A patch of protein that mixes oily side chains, polar groups and exposed backbone is an awkward thing to bind. The oily parts favor a close cover, while any polar group that loses its water needs a new partner. That is the problem posed by this site on FlgN, a bacterial flagellar protein, and the binder taking it on is a nanobody. Every structure and every effect on binding here is a model's prediction, plausible but never measured.

The target sequence: MPIRWTDVPQPGKGAMDCRTDSTLERLVAVVRSQATLLQTMLKLTERLQQHLIAFDAPAIEHSAHEQELLLERLGEFESERVAITAELLGITPSQARTITLRQLSTHMPEHMCKELSLLVTELGEQLKQLHLANSINRLLAFRGRNSIQATLEFIRERNLHAINTAL

The starting nanobody: QVQLQESGGGLVQAGGSLRLSCKASGITLSLFHNTWYRQAPGKERELVALINIGGLIFTVDSVKGRFTISRDNVQNTVYLEMNNLKPEDTAVYYCNARRLELGEDYWGQGTQVTVSS

This is the structural model for those sequences.
Amino acid sequence: MPIRWTDVPQPGKGAMDCRTDSTLERLVAVVRSQATLLQTMLKLTERLQQHLIAFDAPAIEHSAHEQELLLERLGEFESERVAITAELLGITPSQARTITLRQLSTHMPEHMCKELSLLVTELGEQLKQLHLANSINRLLAFRGRNSIQATLEFIRERNLHAINTAL
Amino acid sequence: QVQLQESGGGLVQAGGSLRLSCKASGITLSLFHNTWYRQAPGKERELVALINIGGLIFTVDSVKGRFTISRDNVQNTVYLEMNNLKPEDTAVYYCNARRLELGEDYWGQGTQVTVSS
Repeated sequence: MPIRWTDVPQPGKGAMDCRTDSTLERLVAVVRSQATLLQTMLKLTERLQQHLIAFDAPAIEHSAHEQELLLERLGEFESERVAITAELLGITPSQARTITLRQLSTHMPEHMCKELSLLVTELGEQLKQLHLANSINRLLAFRGRNSIQATLEFIRERNLHAINTAL
Repeated sequence: QVQLQESGGGLVQAGGSLRLSCKASGITLSLFHNTWYRQAPGKERELVALINIGGLIFTVDSVKGRFTISRDNVQNTVYLEMNNLKPEDTAVYYCNARRLELGEDYWGQGTQVTVSS
């Protein structure tokens, strides 16, 4: 069998430090968790819409509380993503917040670059879908004269902006 | 004593090239994160390019494709090759060697780069 060039170490390109590989794997895992939680958030937002249409006040309150908990978890993962980026690059957390996932993806090994790029695209689409769904639910809550509209606006704006800026 | 000494700055016309050097003594640069920062008048110091402790290279978008960071472990020197220079690249450029988990953060004194239009 012919030797593949990807199987042969290159001069001056020695194997990446295993600590750096481990840190990159941790970063991708955090972003993967964010994507999973956003998908769950979309499902909860669709359920909330059904409860709003039905004027089911207890179900509306339960769904809003579940969304609040997920948004807190998303924020925790975003803080971890920033901390891992700072560790990876040897920079401050303040500087790490200015570095997008797109920028980082172009400096990773090809297999991680591919996965991270897909996750960034997925997160972007999820945030767009979530924004639209929340806008519809805001209108439904307003027609019902429901106080949940104010809660949804406050929670969405604070936590989702941080994640979207990181893209 | 640890010392980082930048050199290679100067005045250059837009579109020109410069190569900055950061020679270290008292430490082995390959055991640290090696970073170039710059600070323009009236602005905060900003990241330009780095080689992390594991050898990963990261370059900010504003200079990507124009600036290249490299390291010569025999000479214990980090370089910043700057091509297609623009007036907005005018700044004092600083070399940094950092291992924060061990409390080590070393800076050079900086070298001025001025790009005329």

Residues are numbered sequentially along each chain, not by an antibody scheme. At the start, the binder's CDR2 loop sets Leu50 against target Leu89, and Phe58 against Leu89, Ile99, Gln103, Leu104 and His107. Binder Asn52 and Arg98 hydrogen bond to the backbone of target Leu88 and Gly90, respectively. Each mutant is built on, and compared with, the best design so far: the incumbent.

The first mutant, His33Phe with Leu50Tyr, ranks far lower. The binder's His33, in CDR1, rested on target Gly90 and its Leu50 on target Leu89, but now the model cannot settle on a bound arrangement. The bulkier rings may crowd this stretch of the target.

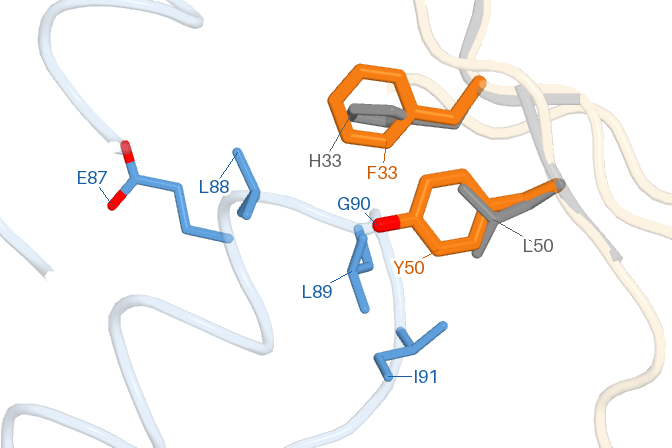
His33Phe and Leu50Tyr overlaid on the earlier pose near target Leu89 and Gly90, with old side chains gray, new ones orange and target residues blue. Here and below, any dashes link polar atoms that lie close in one sampled model; only those that persist from model to model count as bonds in the text.

Ile57Phe with Arg98Lys brings a large predicted loss. Binder Ile57 only grazed target His107, while Arg98, in CDR3, bonded to the Gly90 backbone. No reliable complex emerges to show which swap does the damage.

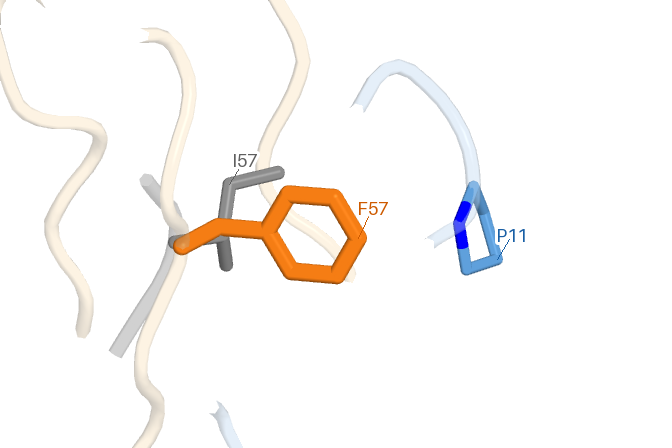
Ile57Phe beside target Pro11.

Asn52Thr with Gly54Arg is expected to reduce affinity sharply, and its placement is uncertain. The shorter threonine may not reach the target's Leu88 backbone, and arginine adds bulk where glycine just brushed Met16, Asp17 and Thr20.

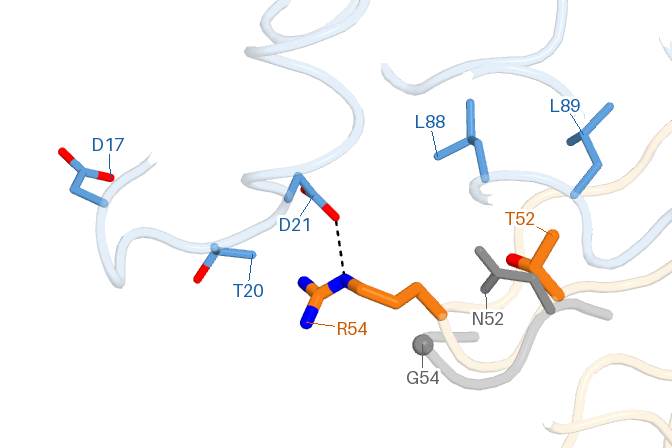
Asn52Thr and Gly54Arg near target Asp17, Thr20 and Leu88.

Leu56Val with Phe58Met falls far below the incumbent, without a dependable pose. Binder Leu56 only skimmed target Met16, Thr20, Leu24, Leu89 and His107, and valine is shorter still. Methionine, meanwhile, replaces a broadly packed ring with a flexible chain.

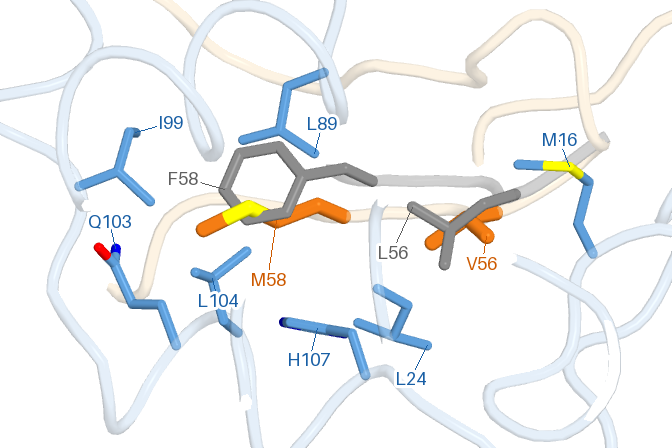
Leu56Val and Phe58Met among target Leu24, Leu89, Ile99 and His107.

For Gly54Asn with Leu56Asp, the predicted loss is again large and the docking unresolved. Aspartate would put a charge near the target's oily Leu24 and Leu89, a likely cost, though losing the glycine could matter too.

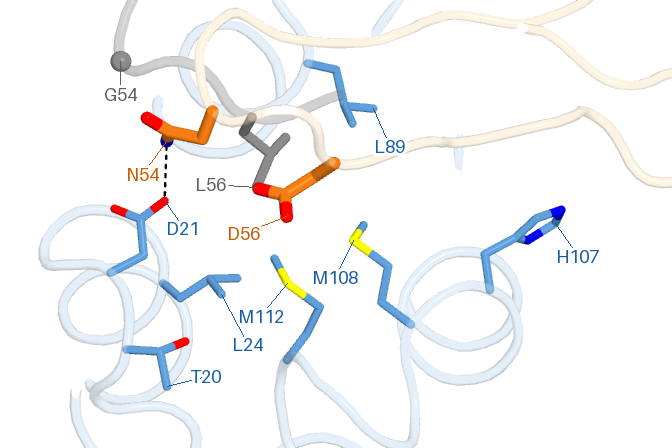
Gly54Asn and Leu56Asp near target Thr20, Leu24 and Leu89.

His33Tyr with Glu101Ile ranks far lower, with no trustworthy complex. It enlarges the ring over target Gly90 and removes the salt bridge between the binder's CDR3 glutamate and target Arg19. Either could be responsible.

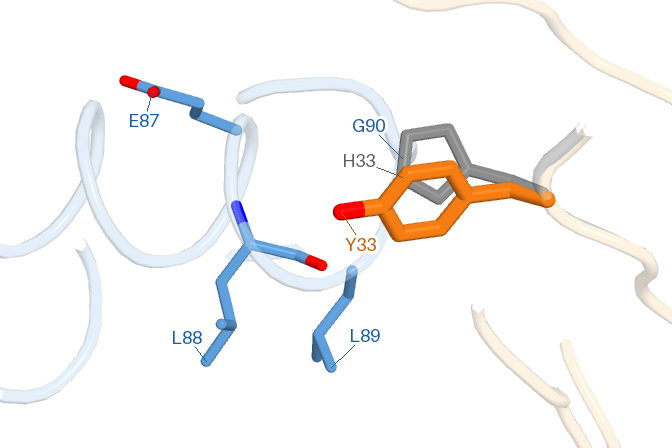
His33Tyr overlaid on the earlier pose, by target Leu88, Leu89 and Gly90.

Pairing Leu50Phe with Leu56Val is expected to weaken binding greatly. Both binder leucines lay by target Leu89, and the model finds no convincing fit for their replacements. Keeping side chains hydrophobic is apparently not enough when their shapes change.

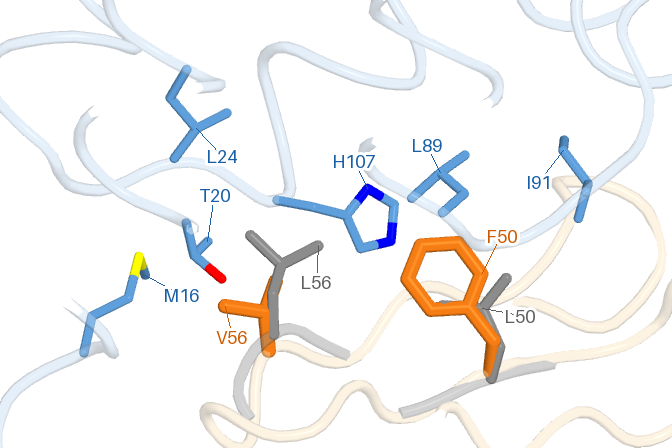
Leu50Phe and Leu56Val overlaid on the earlier pose, around target Leu24, Leu89 and Ile91.

Leu29Phe with Asn52Thr also gives a steep predicted loss and no clear pose. Binder Leu29, in CDR1, had no lasting contact with the target. Suspicion therefore falls on Asn52 and its bond to target Leu88, although the threonine is never tested alone.

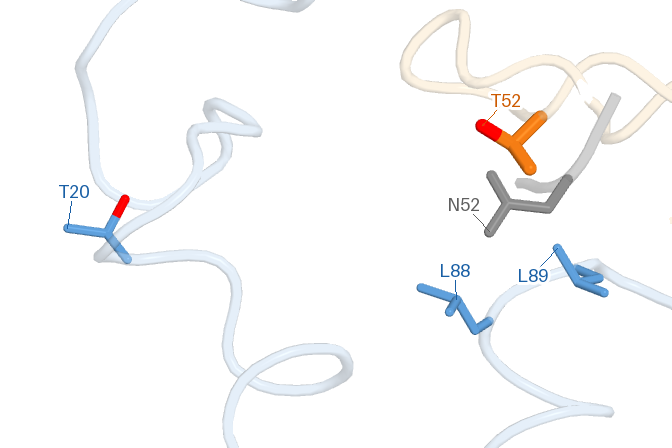
Asn52Thr near target Thr20, Leu88 and Leu89.

Leu50Phe with Leu56Tyr lands far down the ranking. Two rings replace the leucines near target Leu89, and the complex cannot be placed reliably. Every mutant with a ring at binder position 50 has fared this way, so the tyrosine's share is unclear.

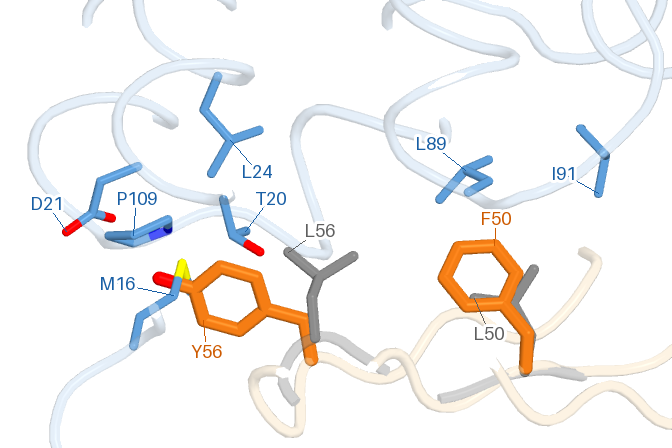
Leu50Phe and Leu56Tyr overlaid on the earlier pose, near target Thr20, Leu24 and Leu89.

Phe58Leu with Glu101Gln ranks lower. The new leucine keeps target Leu89 and Ile99 but lets go of Gln103, Leu104 and His107, and the neutral glutamine loses Arg19. The binder shifts: its Thr59 and Lys64 give up hydrogen bonds to target His107 and Thr106. New contacts from binder Leu56 and the Ile57 backbone to His107 apparently do not compensate.

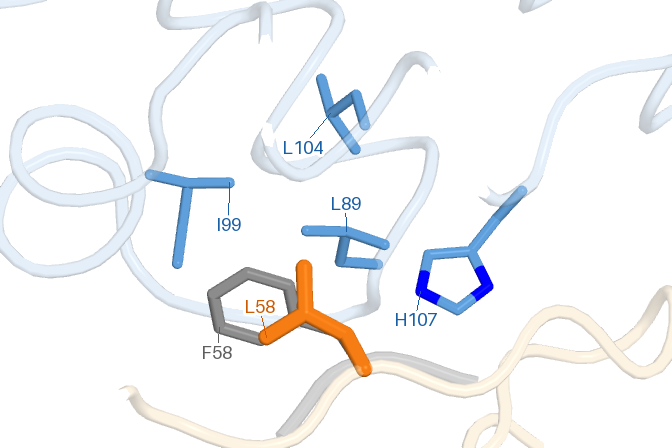
Phe58Leu with the old binder overlaid on the new pose, near target Leu89, Ile99, Leu104 and His107.

Leu56Phe with Arg98Ser is expected to enhance affinity, and this mutant becomes the incumbent. Where leucine made only glancing contact, Phe56 nestles against target Met16, Thr20, Leu24, Leu88, Leu89, Leu104 and His107. Ser98 keeps the bond to the target's Gly90 backbone, and binder Leu100 now rests on target Ile91. Filling a largely oily hollow is an attractive explanation, but the two swaps cannot be separated.

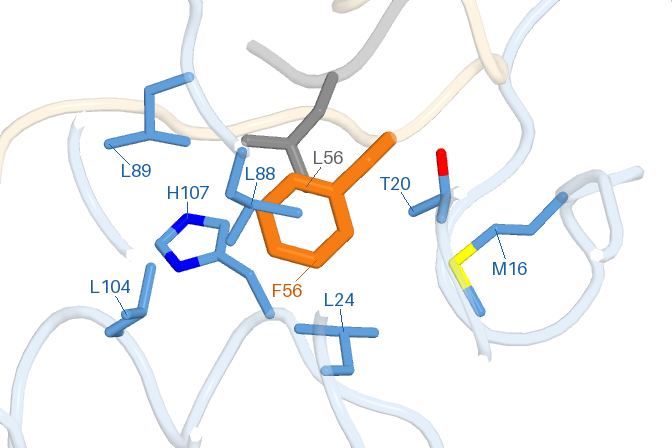
Leu56Phe among target Met16, Thr20, Leu24, Leu88, Leu89, Leu104 and His107.

Phe56Ile with Thr59Ser produces a large predicted loss and no settled complex. Binder Thr59 bonded to target His107 through its backbone, which serine shares. The likelier cause is that isoleucine cannot span the hollow as the ring did.

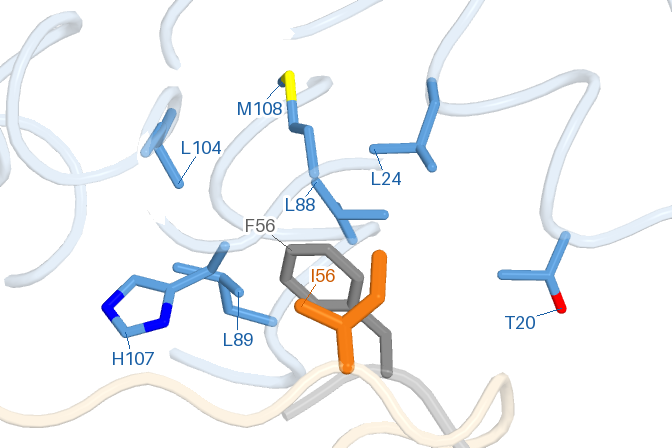
Phe56Ile near target Leu24, Leu89, Leu104 and His107.

His33Ser with Ile57Leu ranks below the incumbent. Binder Ser33 trades histidine's packing on target Gly90 for a hydrogen bond to the Leu89 backbone, while Leu57 stays at the fringe of His107. The new bond may be worth less than the lost cover.

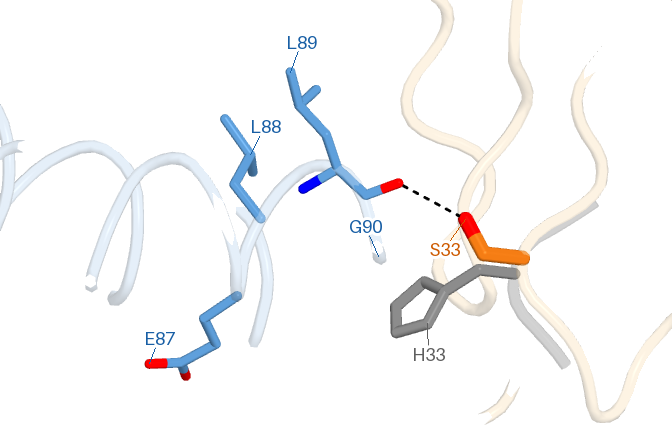
His33Ser by target Leu88, Leu89 and Gly90.

Leu31Gln with Glu104Leu, in the binder's CDR1 and CDR3, yields a predicted gain, and both swaps carry forward in the new incumbent. Neither position touches the target consistently before or after, so the contacts do not explain the result.

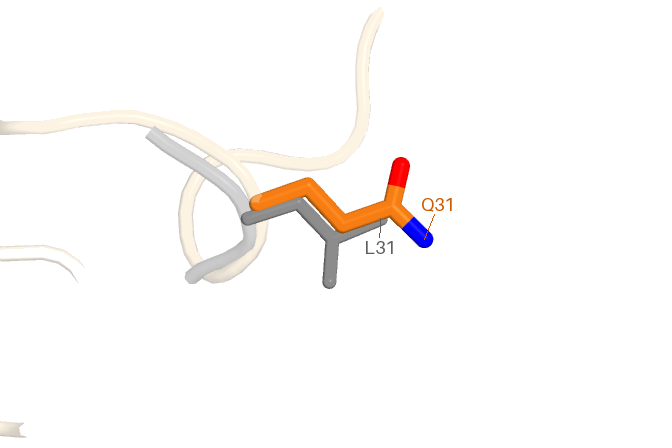
Leu31Gln, with no target residue close enough to draw.

Gly55Glu with Leu100Gln ranks much lower. Binder Gln100 bonds to the target's Gly90 backbone but gives up leucine's packing on Ile91 and Thr92. The light touch at binder position 55 moves from target Ala15 to Lys13, and Phe56 loses Met16. Once more, a new hydrogen bond seems poor payment for lost packing.

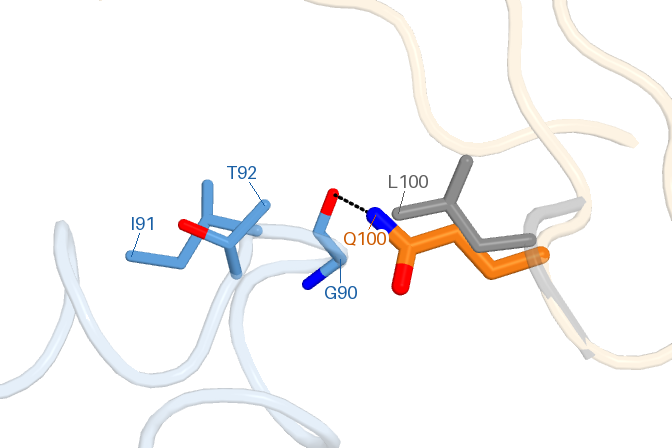
Leu100Gln with the old binder overlaid on the new pose, by target Gly90, Ile91 and Thr92.

Asn52Asp with Phe56Tyr is expected to cut affinity severely, and no credible pose remains. Aspartate lacks the amide hydrogens that asparagine can offer the target's Leu88 backbone, and tyrosine brings a hydroxyl into mostly oily surroundings. Either small change could be costly.

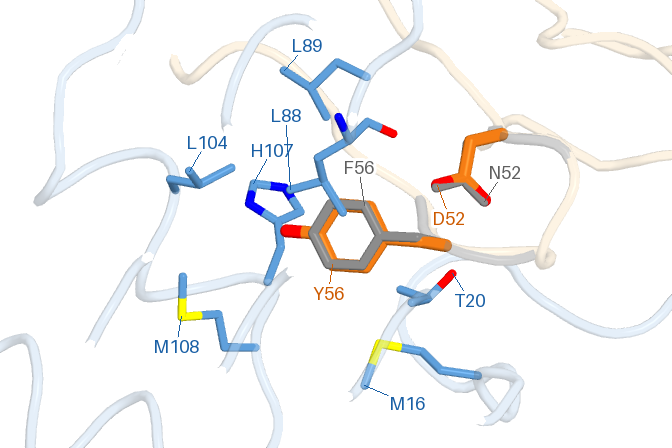
Asn52Asp and Phe56Tyr overlaid on the earlier pose, near target Thr20, Leu88, Leu89 and Leu104.

Leu50Pro with Ile57Thr ranks about level, so the incumbent stays. Binder Pro50 still sits on target Leu89, and Thr57 still only grazes His107. Binder Tyr37 and Leu47 gain packing on target Gln95 and Ile91, and Asn52 gains a bond to Thr20, all without a clear net benefit.

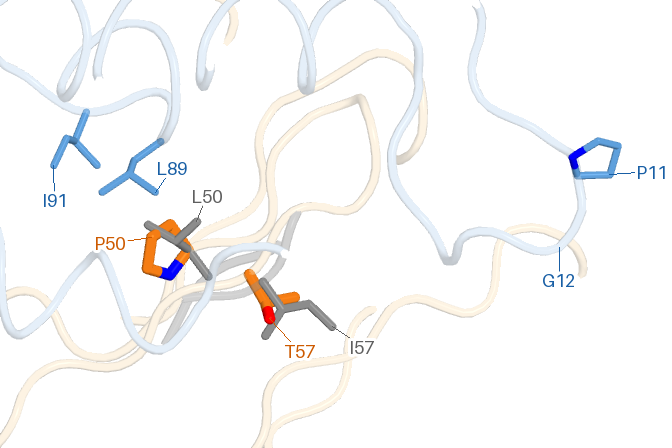
Leu50Pro and Ile57Thr near target Pro11, Gly12, Leu89 and Ile91.

The best design overall carries Leu31Gln, Leu56Phe, Arg98Ser and Glu104Leu. It ranks far above the start, and the model is confident about its interface.

Its sequence: QVQLQESGGGLVQAGGSLRLSCKASGITLSQFHNTWYRQAPGKERELVALINIGGFIFTVDSVKGRFTISRDNVQNTVYLEMNNLKPEDTAVYYCNASRLELGLDYWGQGTQVTVSS

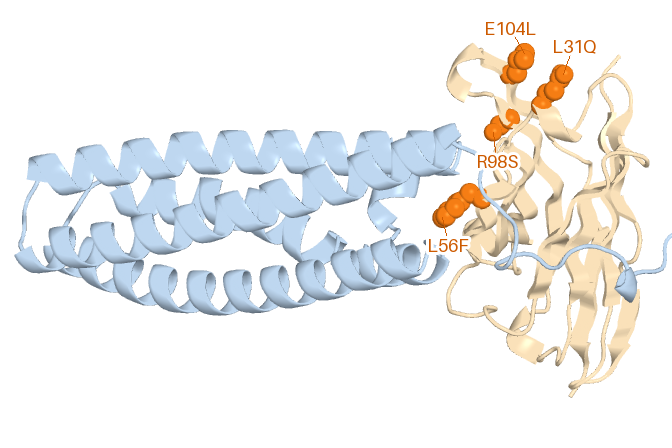
The final complex, with the target pale blue, the binder pale orange and side chains that differ from the start as orange spheres.

For this target, the predictions favor two phenylalanines in the binder's CDR2. Phe56 fills the hollow lined by target Met16, Leu24, Leu88 and Leu89, and Phe58 reaches from Leu89 across Ile99 to His107. Beside them, binder position 50 seems to suit a compact nonpolar residue, leucine or proline. His33 covers target Gly90, and the oily Leu100 covers Ile91 and Thr92.

Polar contacts complete the modelled fit. Binder Asn52 and Ser98 bond to the target backbone at Leu88 and Gly90, the Thr59 backbone meets His107, and framework Tyr37 and Lys64 bond to Gln95 and Thr106.

The predictions disfavor larger rings at binder positions 33 and 50, smaller or more polar replacements for either phenylalanine, changes to Asn52 or Gly54, and trading packing for a hydrogen bond. Since every swap came with a partner, each of these preferences is an inference from pairs.